Substitutions in a nanobody designed against an S23 ribosomal protein

The target was a protein from the Parcubacteria group annotated as an S23 ribosomal protein, or possibly one domain of it. The site was a largely helical surface with an adjoining loop, where aromatic and aliphatic side chains lay among charged ones.

Target sequence: MAQSFRDLRIWQDAYSLLLKVYSLSKDFPRHESYILESQLKKAALSIVANIAESQGRYGYQDKIQFLIVARGSVEETRSHLSVALGLGYIEKKPFQLLDDSYQNVAKGINSLVSYIRRQKNQQ

Starting nanobody (VHH): EVQLVESGGGLVQAGGSLRLFCAASGFTSDNLLSAWLRQAPGKRREWVALIFGPDLIWYADSVKDRFTISRDNAKNTVSLQMNSLKPEDTAIYFCARHYEDPDLLWGQGTQVTVSS

Folding the sequences together gives this model.
């Protein structure tokens, strides 16, 4: 019997956004978007992977390091989405929804880093 | 019924190789997320490898260049080729696969033991 994985809201949000990025990017022009599409998807996956990696670490410093990498990948993803908008590959309304959602993921990561730093200072 | 079953675990000497398999029944994940995780005694479950879409793969630094994740959609399976195994790789290995957004399902796990 399989069990569902639901341990962290930020991870779930990042994964849901990865699914939307995958779906949106399939409409990119094939020859023009191969570099942009690949980089966008890689950055979006990196968010998911680094939040997950943080969960498997015991040390406060290790957890924070992976979350910082995930936060950087959020900004990279937002940058790629901005480029896609500027090249006309996506419309403004879908872009704004994704960009706002990634901003919320970044805020969630920042809150978690602050929480972990408080835990570290109480050791 | 909906099932994920891991197999291929066992005892192996350091430097050896194993190939793990994960078979899904009752659902498909296609090109959505599939992953391997592991949990050593007394440690938290950690992500080992992820595959998403046709060509997006991620590995934890501790296994990079030694482990290879692959997916066979026709057989509804995901596998993990583990080379150059170390005692630190000893753990229960779990397969996780996309089920319903944003949920993954994972199975009961398969034990890998690497002796010195």
């Amino acid at each position: 019997m399989a069990q569902s994985f639901r341990d962290l809201r930020i991870w779930q949000d990042a994964y849901s956004l990865l699914l939307k990025v995958y779906s949106l990017s399939k409409d990119f022009p094939r020859h023009e978007s191969y570099i942009l599409e690949s980089q966008l998807k890689k950055a979006a996956l990196s968010i998911v992977a680094n939040i997950a990696e943080s969960q498997g670490r015991y040390g406060y410093q290790d957890k924070i390091q992976f979350l910082i990498v995930a936060r950087g990948s959020v900004e990279e993803t937002r940058s790629h989405l901005s480029v896609a908008l500027g090249l006309g590959y996506i419309e403004k309304k879908p872009f704004q929804l994704l960009d706002d959602s990634y901003q919320n993921v970044a805020k969630g990561i920042n809150s978690l880093v602050s929480y972990i730093r408080r835990q570290k200072n109480q050791q | 019924e909906v099932q994920l079953v891991e197999s291929g675990g066992g005892l192996v000497q350091a430097g050896g190789s194993l190939r793990l398999f994960c078979a899904a029944s009752g659902f498909t994940s296609d090109n959505l997320l599939s992953a391997w995780l592991r949990q050593a005694p007394g440690k938290r479950r950690e992500w080992v490898a992820l595959i998403f879409g046709p060509d997006l793969i991620w590995y934890a630094d501790s296994v990079k260049d030694r482990f290879t994740i692959s997916r066979d959609n026709a057989k509804n399976t995901v596998s993990l080729q583990m080379n150059s195994l170390k005692p630190e790789d000893t753990a229960i290995y779990f397969c996780a696969r996309h089920y319903e957004d944003p949920d993954l399902l994972w199975g009961q796990g398969t034990q890998v033991t690497v002796s010195s």

Residues are numbered sequentially along each chain, without an antibody numbering scheme. All structures came from models, and every effect on binding was predicted from the modelled interfaces rather than measured.

At the start, the binder's CDR1 and CDR3 rested mainly around target W11 and Y15, CDR2 stretched from target Y15 to E53, and the framework reached target A52 and Y58. Each design was made from the working design, the best so far, and compared with it. Its substitutions were carried forward only if it came out ahead.

1. The first design combined L33F, I57Y, L104I and L105I, and was predicted to bind far worse. Binder L33 had packed against target W11 and Y15, and L104 against W11, whereas I57 only grazed target L45 and L105 had no stable contact. The variant could not be placed reliably. A bulky ring at 33 may have crowded the interface, but the effects of the four substitutions could not be separated.

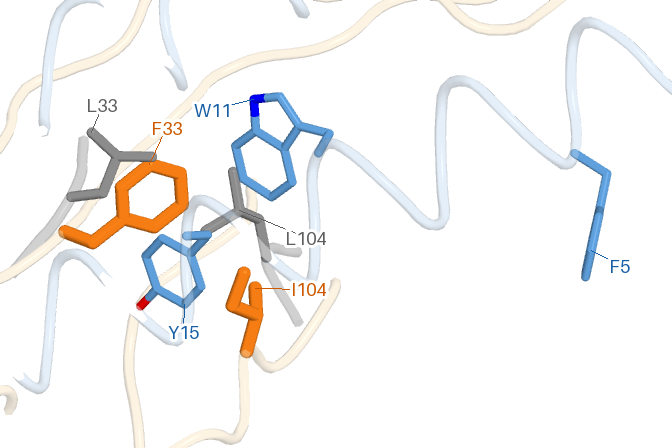
L104I and L33F near target F5, W11 and Y15, with old side chains in gray, new ones in orange and target residues in blue. The close-ups each come from a single predicted structure, whose polar contacts are dashed; the text follows the consensus of the predictions, so the two can differ.

2. With Y99T alone, predicted affinity fell sharply. The binder's tyrosine, in CDR3, had made no consistent contact with the target, yet the threonine variant had no dependable binding pose. The contacts did not explain the loss.

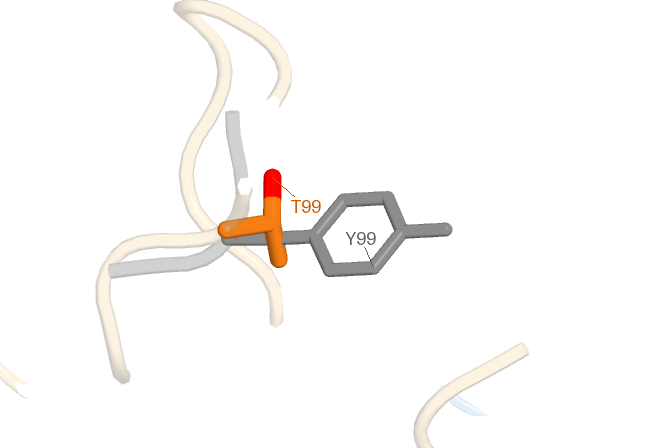
Y99T, laid onto the earlier design's pose, with no target residue close enough to be drawn.

3. L105F underperformed in silico. Binder L105, at the end of CDR3, had not engaged the target steadily, and the model was unsure where the variant sat. No lost contact accounted for the result.

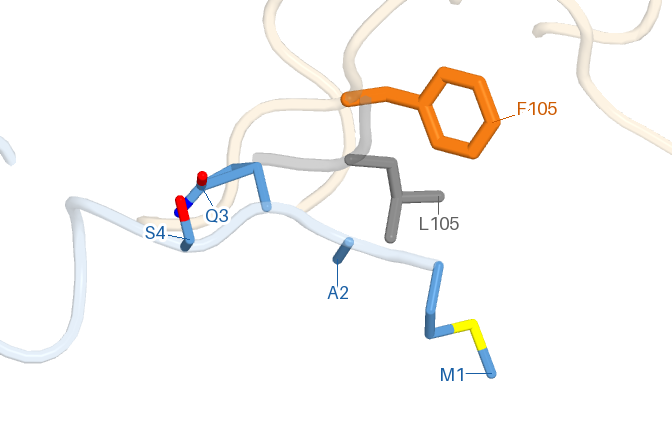
L105F beside target M1, A2, Q3 and S4.

4. N31K, F52L, H98F and Y99T together were predicted to boost binding, and this became the working design. In CDR3, H98 had packed against and hydrogen-bonded to target Y15, while F98 packed against both W11 and Y15. In CDR2, L52 kept the phenylalanine's contacts with target L18, L19 and Y22 but gave up Y15. Binder K31 brushed target L19 where N31 had brushed Y22, and T99 lightly touched Y15.

The pose also shifted. Binder L56 gained target Y22 and L45, and W58 gained L45, while binder L33 and W47 lost target W11 and K43 stopped packing against Y58. Better nonpolar packing may have driven the gain, though no one substitution could take the credit. Y99T, costly alone, was tolerated in this company.

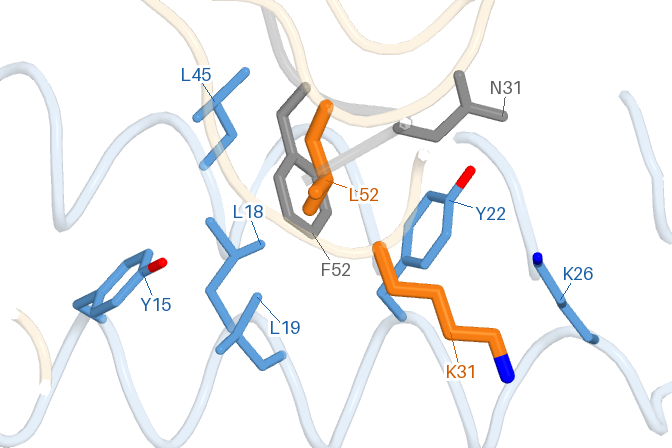
F52L and N31K among target Y15, L18, L19, Y22, K26 and L45.

5. F98N was expected to make a much weaker binder. The binder's phenylalanine had lain against target W11 and Y15, and no trustworthy pose emerged with asparagine. A small polar amide was probably a poor replacement for a broad nonpolar face between two aromatic rings.

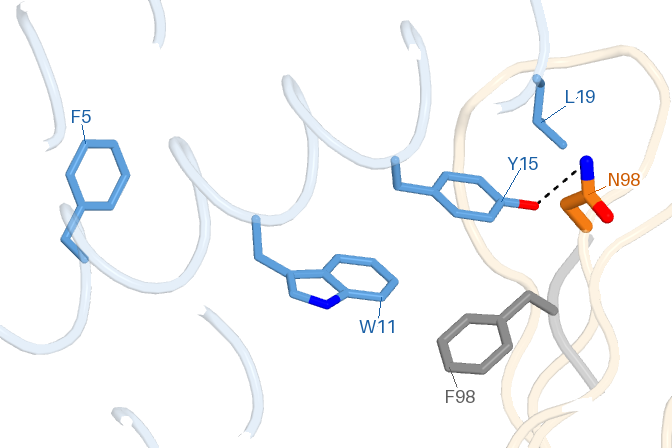
F98N near target F5, W11, Y15 and L19.

6. L33S was predicted to diminish binding greatly. Binder L33, in CDR1, had packed against target Y15, and the serine variant could not be positioned with confidence. Serine is short and polar, so it likely left part of the tyrosine ring uncovered.

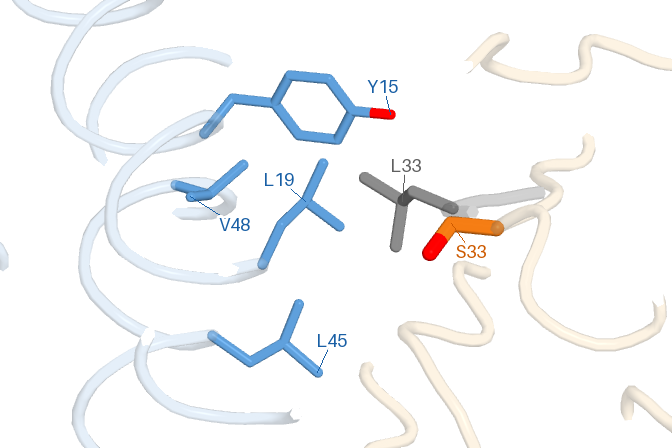
L33S, laid onto the earlier design's pose, near target Y15, L19, L45 and V48.

7. Predicted affinity dropped steeply with G53S. This CDR2 glycine had only skimmed target Y22, but the variant's pose was uncertain. There may have been no room for a side chain, or the loop may have needed backbone angles that glycine adopts most easily.

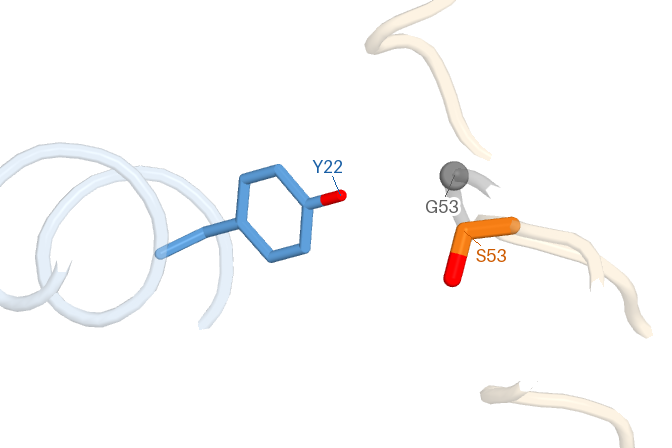
G53S next to target Y22.

8. The design carrying L33I and L52H was predicted to bind much worse. Binder L33 had covered target Y15, and L52 had sat against L18, L19 and Y22; the variant gave no reliable pose. Histidine brought polarity to a greasy patch, and isoleucine branches closer to the backbone than leucine. Either could have disturbed the fit.

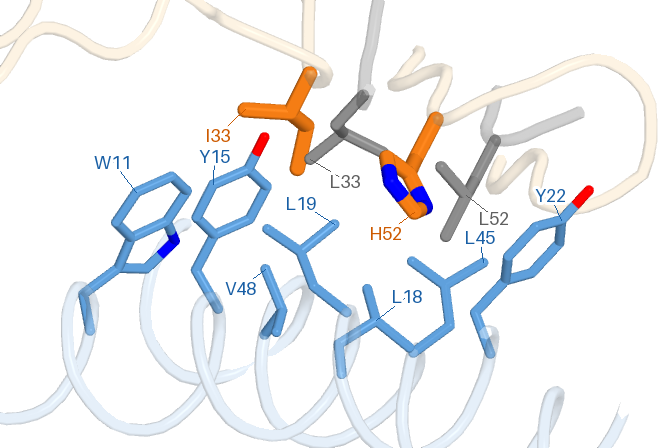
L52H and L33I among target W11, Y15, L18, L19, Y22, L45 and V48.

9. L33M with T99N was expected to give a weaker binder. Both original residues had met target Y15, L33 firmly and T99 lightly, and the variant's placement was doubtful. Methionine kept position 33 nonpolar, so its shape may have mattered, unless the asparagine was responsible.

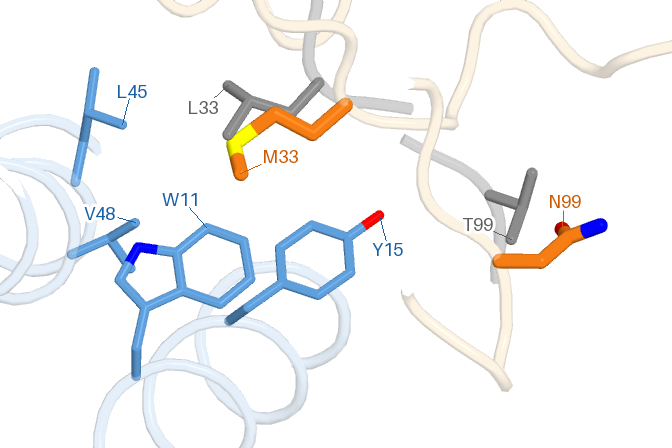
L33M and T99N near target W11, Y15, L45 and V48.

10. The combination of S34A, L56G, T99Y and P102A underperformed badly in silico, with no dependable pose. Binder L56 had packed against target Y22, K41, K42 and L45, and glycine removed that side chain altogether. This was a plausible cause, although P102 had also packed against target Y15 and T99 had grazed it. Binder S34 had made no stable contact.

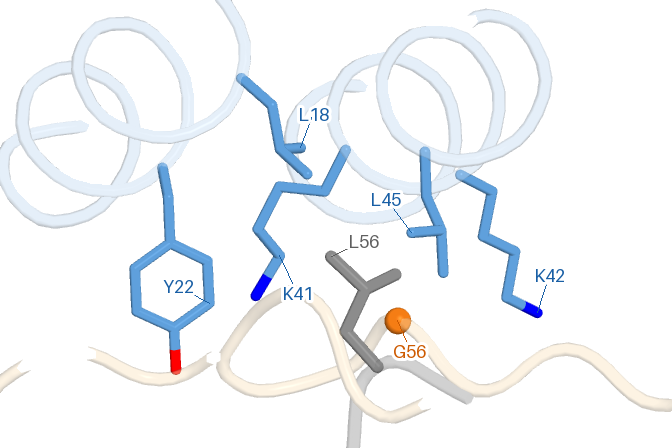
L56G, laid onto the earlier design's pose, near target L18, Y22, K41, K42 and L45.

11. I57V was predicted to bind better and entered the working design. Isoleucine and valine at this CDR2 position both just reached target L45. The substitution trimmed one carbon while keeping the branched shape, and the contacts offered no reason for the gain.

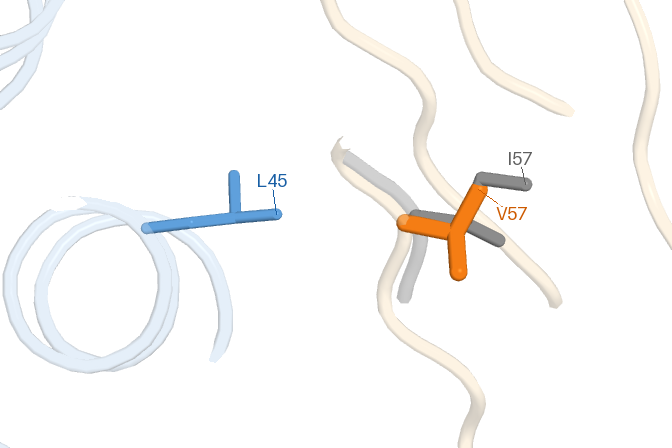
I57V beside target L45.

12. With P102G, predicted affinity rose, and the substitution was kept. The CDR3 proline had packed against target Q12 and Y15, whereas glycine made only glancing contact with R6, W11, Q12 and Y15. Since direct packing became lighter, the benefit may have come from a backbone freer to settle against the target.

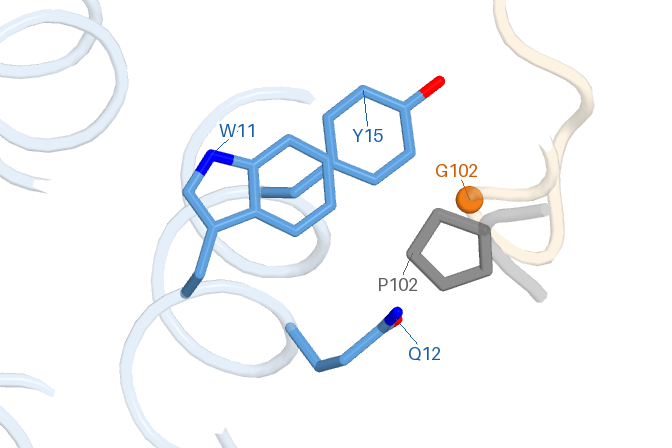
P102G near target W11, Q12 and Y15.

13. F98H, which restored the starting residue, was predicted to bind far worse. Binder F98 had by then packed against target F5, W11 and Y15, and the histidine variant lacked a reliable pose. Histidine had been workable in the starting pose, but here, as with asparagine, a smaller and more polar side chain seemed to suit the aromatic cluster less well.

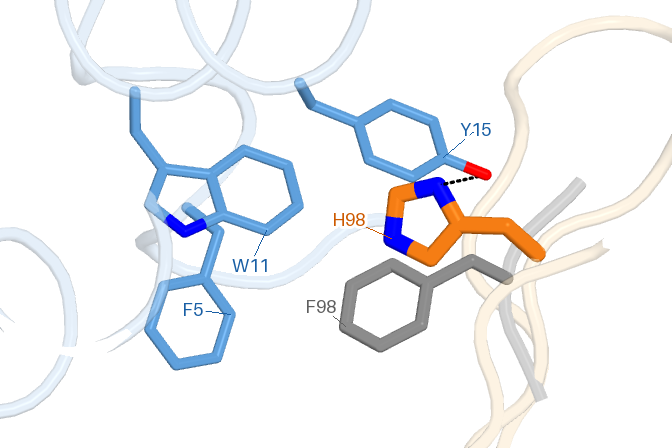
F98H beside target F5, W11 and Y15.

14. L50I was predicted to diminish binding severely. The CDR2 leucine had packed against target L45 and A49, and the variant could not be placed with any certainty. The two side chains are isomers of similar hydrophobicity, which suggested that the position of the branch mattered.

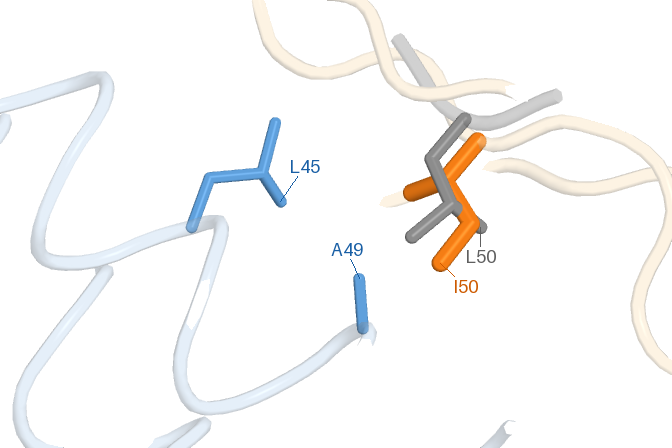
L50I facing target L45 and A49.

15. L33Y, L52V, G53L and L56M together were expected to make a far weaker binder, and no settled pose was found. Binder L33 had contacted target Y15, L52 the patch of L18, L19 and Y22, and L56 the stretch of Y22, K41, K42 and L45, while G53 had skimmed Y22. Adding bulk at 33 and 53 and reshaping the other two side chains probably spoiled a close fit, but the cost could not be apportioned.

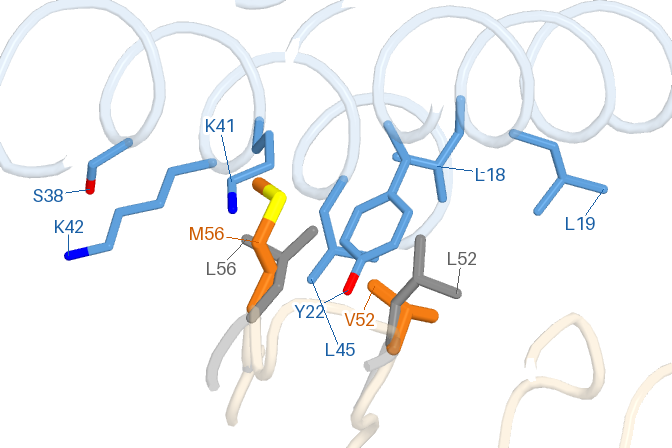
L56M and L52V, laid onto the earlier design's pose, near target L18, L19, Y22, S38, K41, K42 and L45.

16. L104V outperformed the working design in silico and replaced it. The CDR3 leucine had only brushed target F5 and R6, and valine made no steady contact at all. No new interaction explained the gain, though a shorter side chain may have let the loop sit more comfortably.

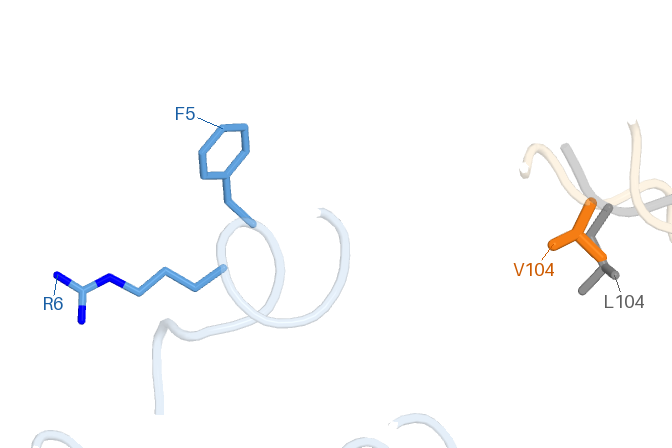
L104V near target F5 and R6.

17. With L33V, V57F, E100R and D101T, predicted affinity fell a long way. The nanobody took a different pose. Binder L33 had packed against target Y15, with a backbone hydrogen bond, whereas V33 lay against target S79 and V83. Light contacts of binder V57 with target L45, and of E100 with Y15 and L19, disappeared. Binder R100 formed a salt bridge with target D99 but sat near the like-charged R78, and T101, previously an unengaged aspartate, made a backbone hydrogen bond with target K92. These new polar contacts apparently did not make up for leaving the original site.

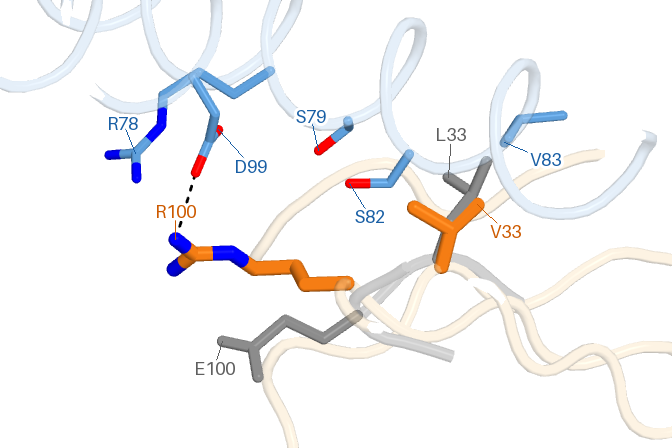
E100R and L33V, with the old binder laid onto the new pose, near target R78, S79, S82, V83 and D99.

18. V57Q with D101H was predicted to boost binding, and both were retained. Binder Q57 grazed target L45 as valine had, and H101 lightly touched target Q12 where aspartate had made no stable contact. The clearer change was at the unaltered binder D55, which gained a hydrogen bond to target Y22 and a salt bridge with K41, while also nearing the like-charged E37. A small adjustment of CDR2 may have been responsible, but neither substitution was tested alone.

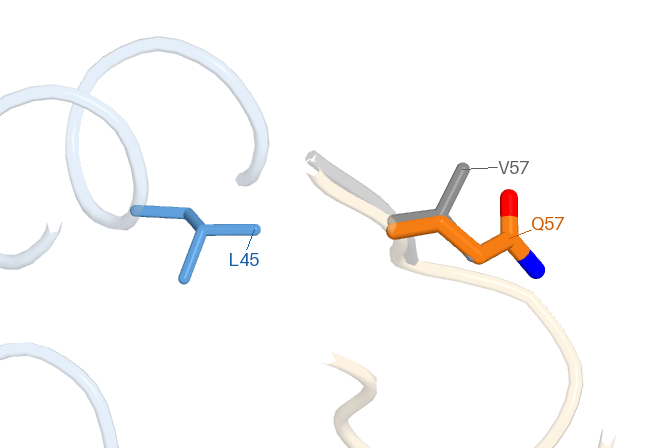
V57Q beside target L45.

Design 18 was the best overall and was predicted to bind far better than the starting nanobody, with a confidently modelled interface. It carried N31K, F52L, I57Q, H98F, Y99T, D101H, P102G and L104V.

Final sequence: EVQLVESGGGLVQAGGSLRLFCAASGFTSDKLLSAWLRQAPGKRREWVALILGPDLQWYADSVKDRFTISRDNAKNTVSLQMNSLKPEDTAIYFCARFTEHGDVLWGQGTQVTVSS

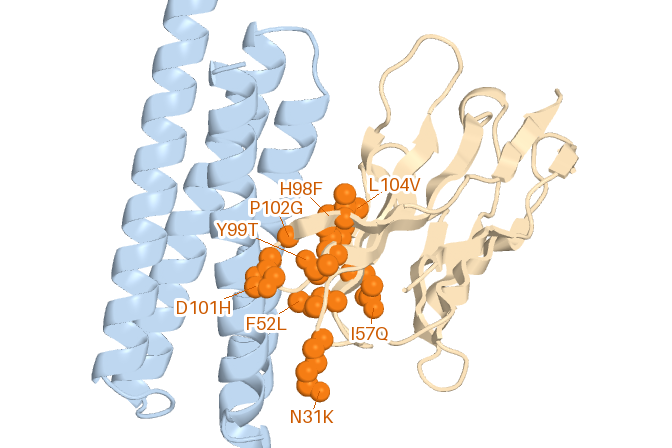
The whole final complex, with the target in pale blue, the binder in pale orange and side chains that differ from the start as orange spheres.

The predictions favored nonpolar side chains of the right shape over two neighbouring areas of the target. At target W11 and Y15, they favored phenylalanine at binder position 98 and leucine at 33, with the backbone hydrogen bonds from binder L33 and T99 to Y15 preserved. Across target L18, L19, Y22, L45 and A49, they favored leucines at binder positions 50, 52 and 56 and tryptophan at 58, although only 50 was tested alone. At the edges, binder D55 paired with target Y22 and K41, and framework W47 and R44 rested on target A52 and Y58.

Away from this core, the predictions favored glycine at binder positions 53 and 102 and valine at 104, while 57 accepted either valine or glutamine. They disfavored polar replacements at 33 and 98, a side chain at 53, and even isoleucine for leucine at 50. Every design that altered L33 underperformed in silico, so the most favorable modelled gains came with that leucine and the core packing around it intact.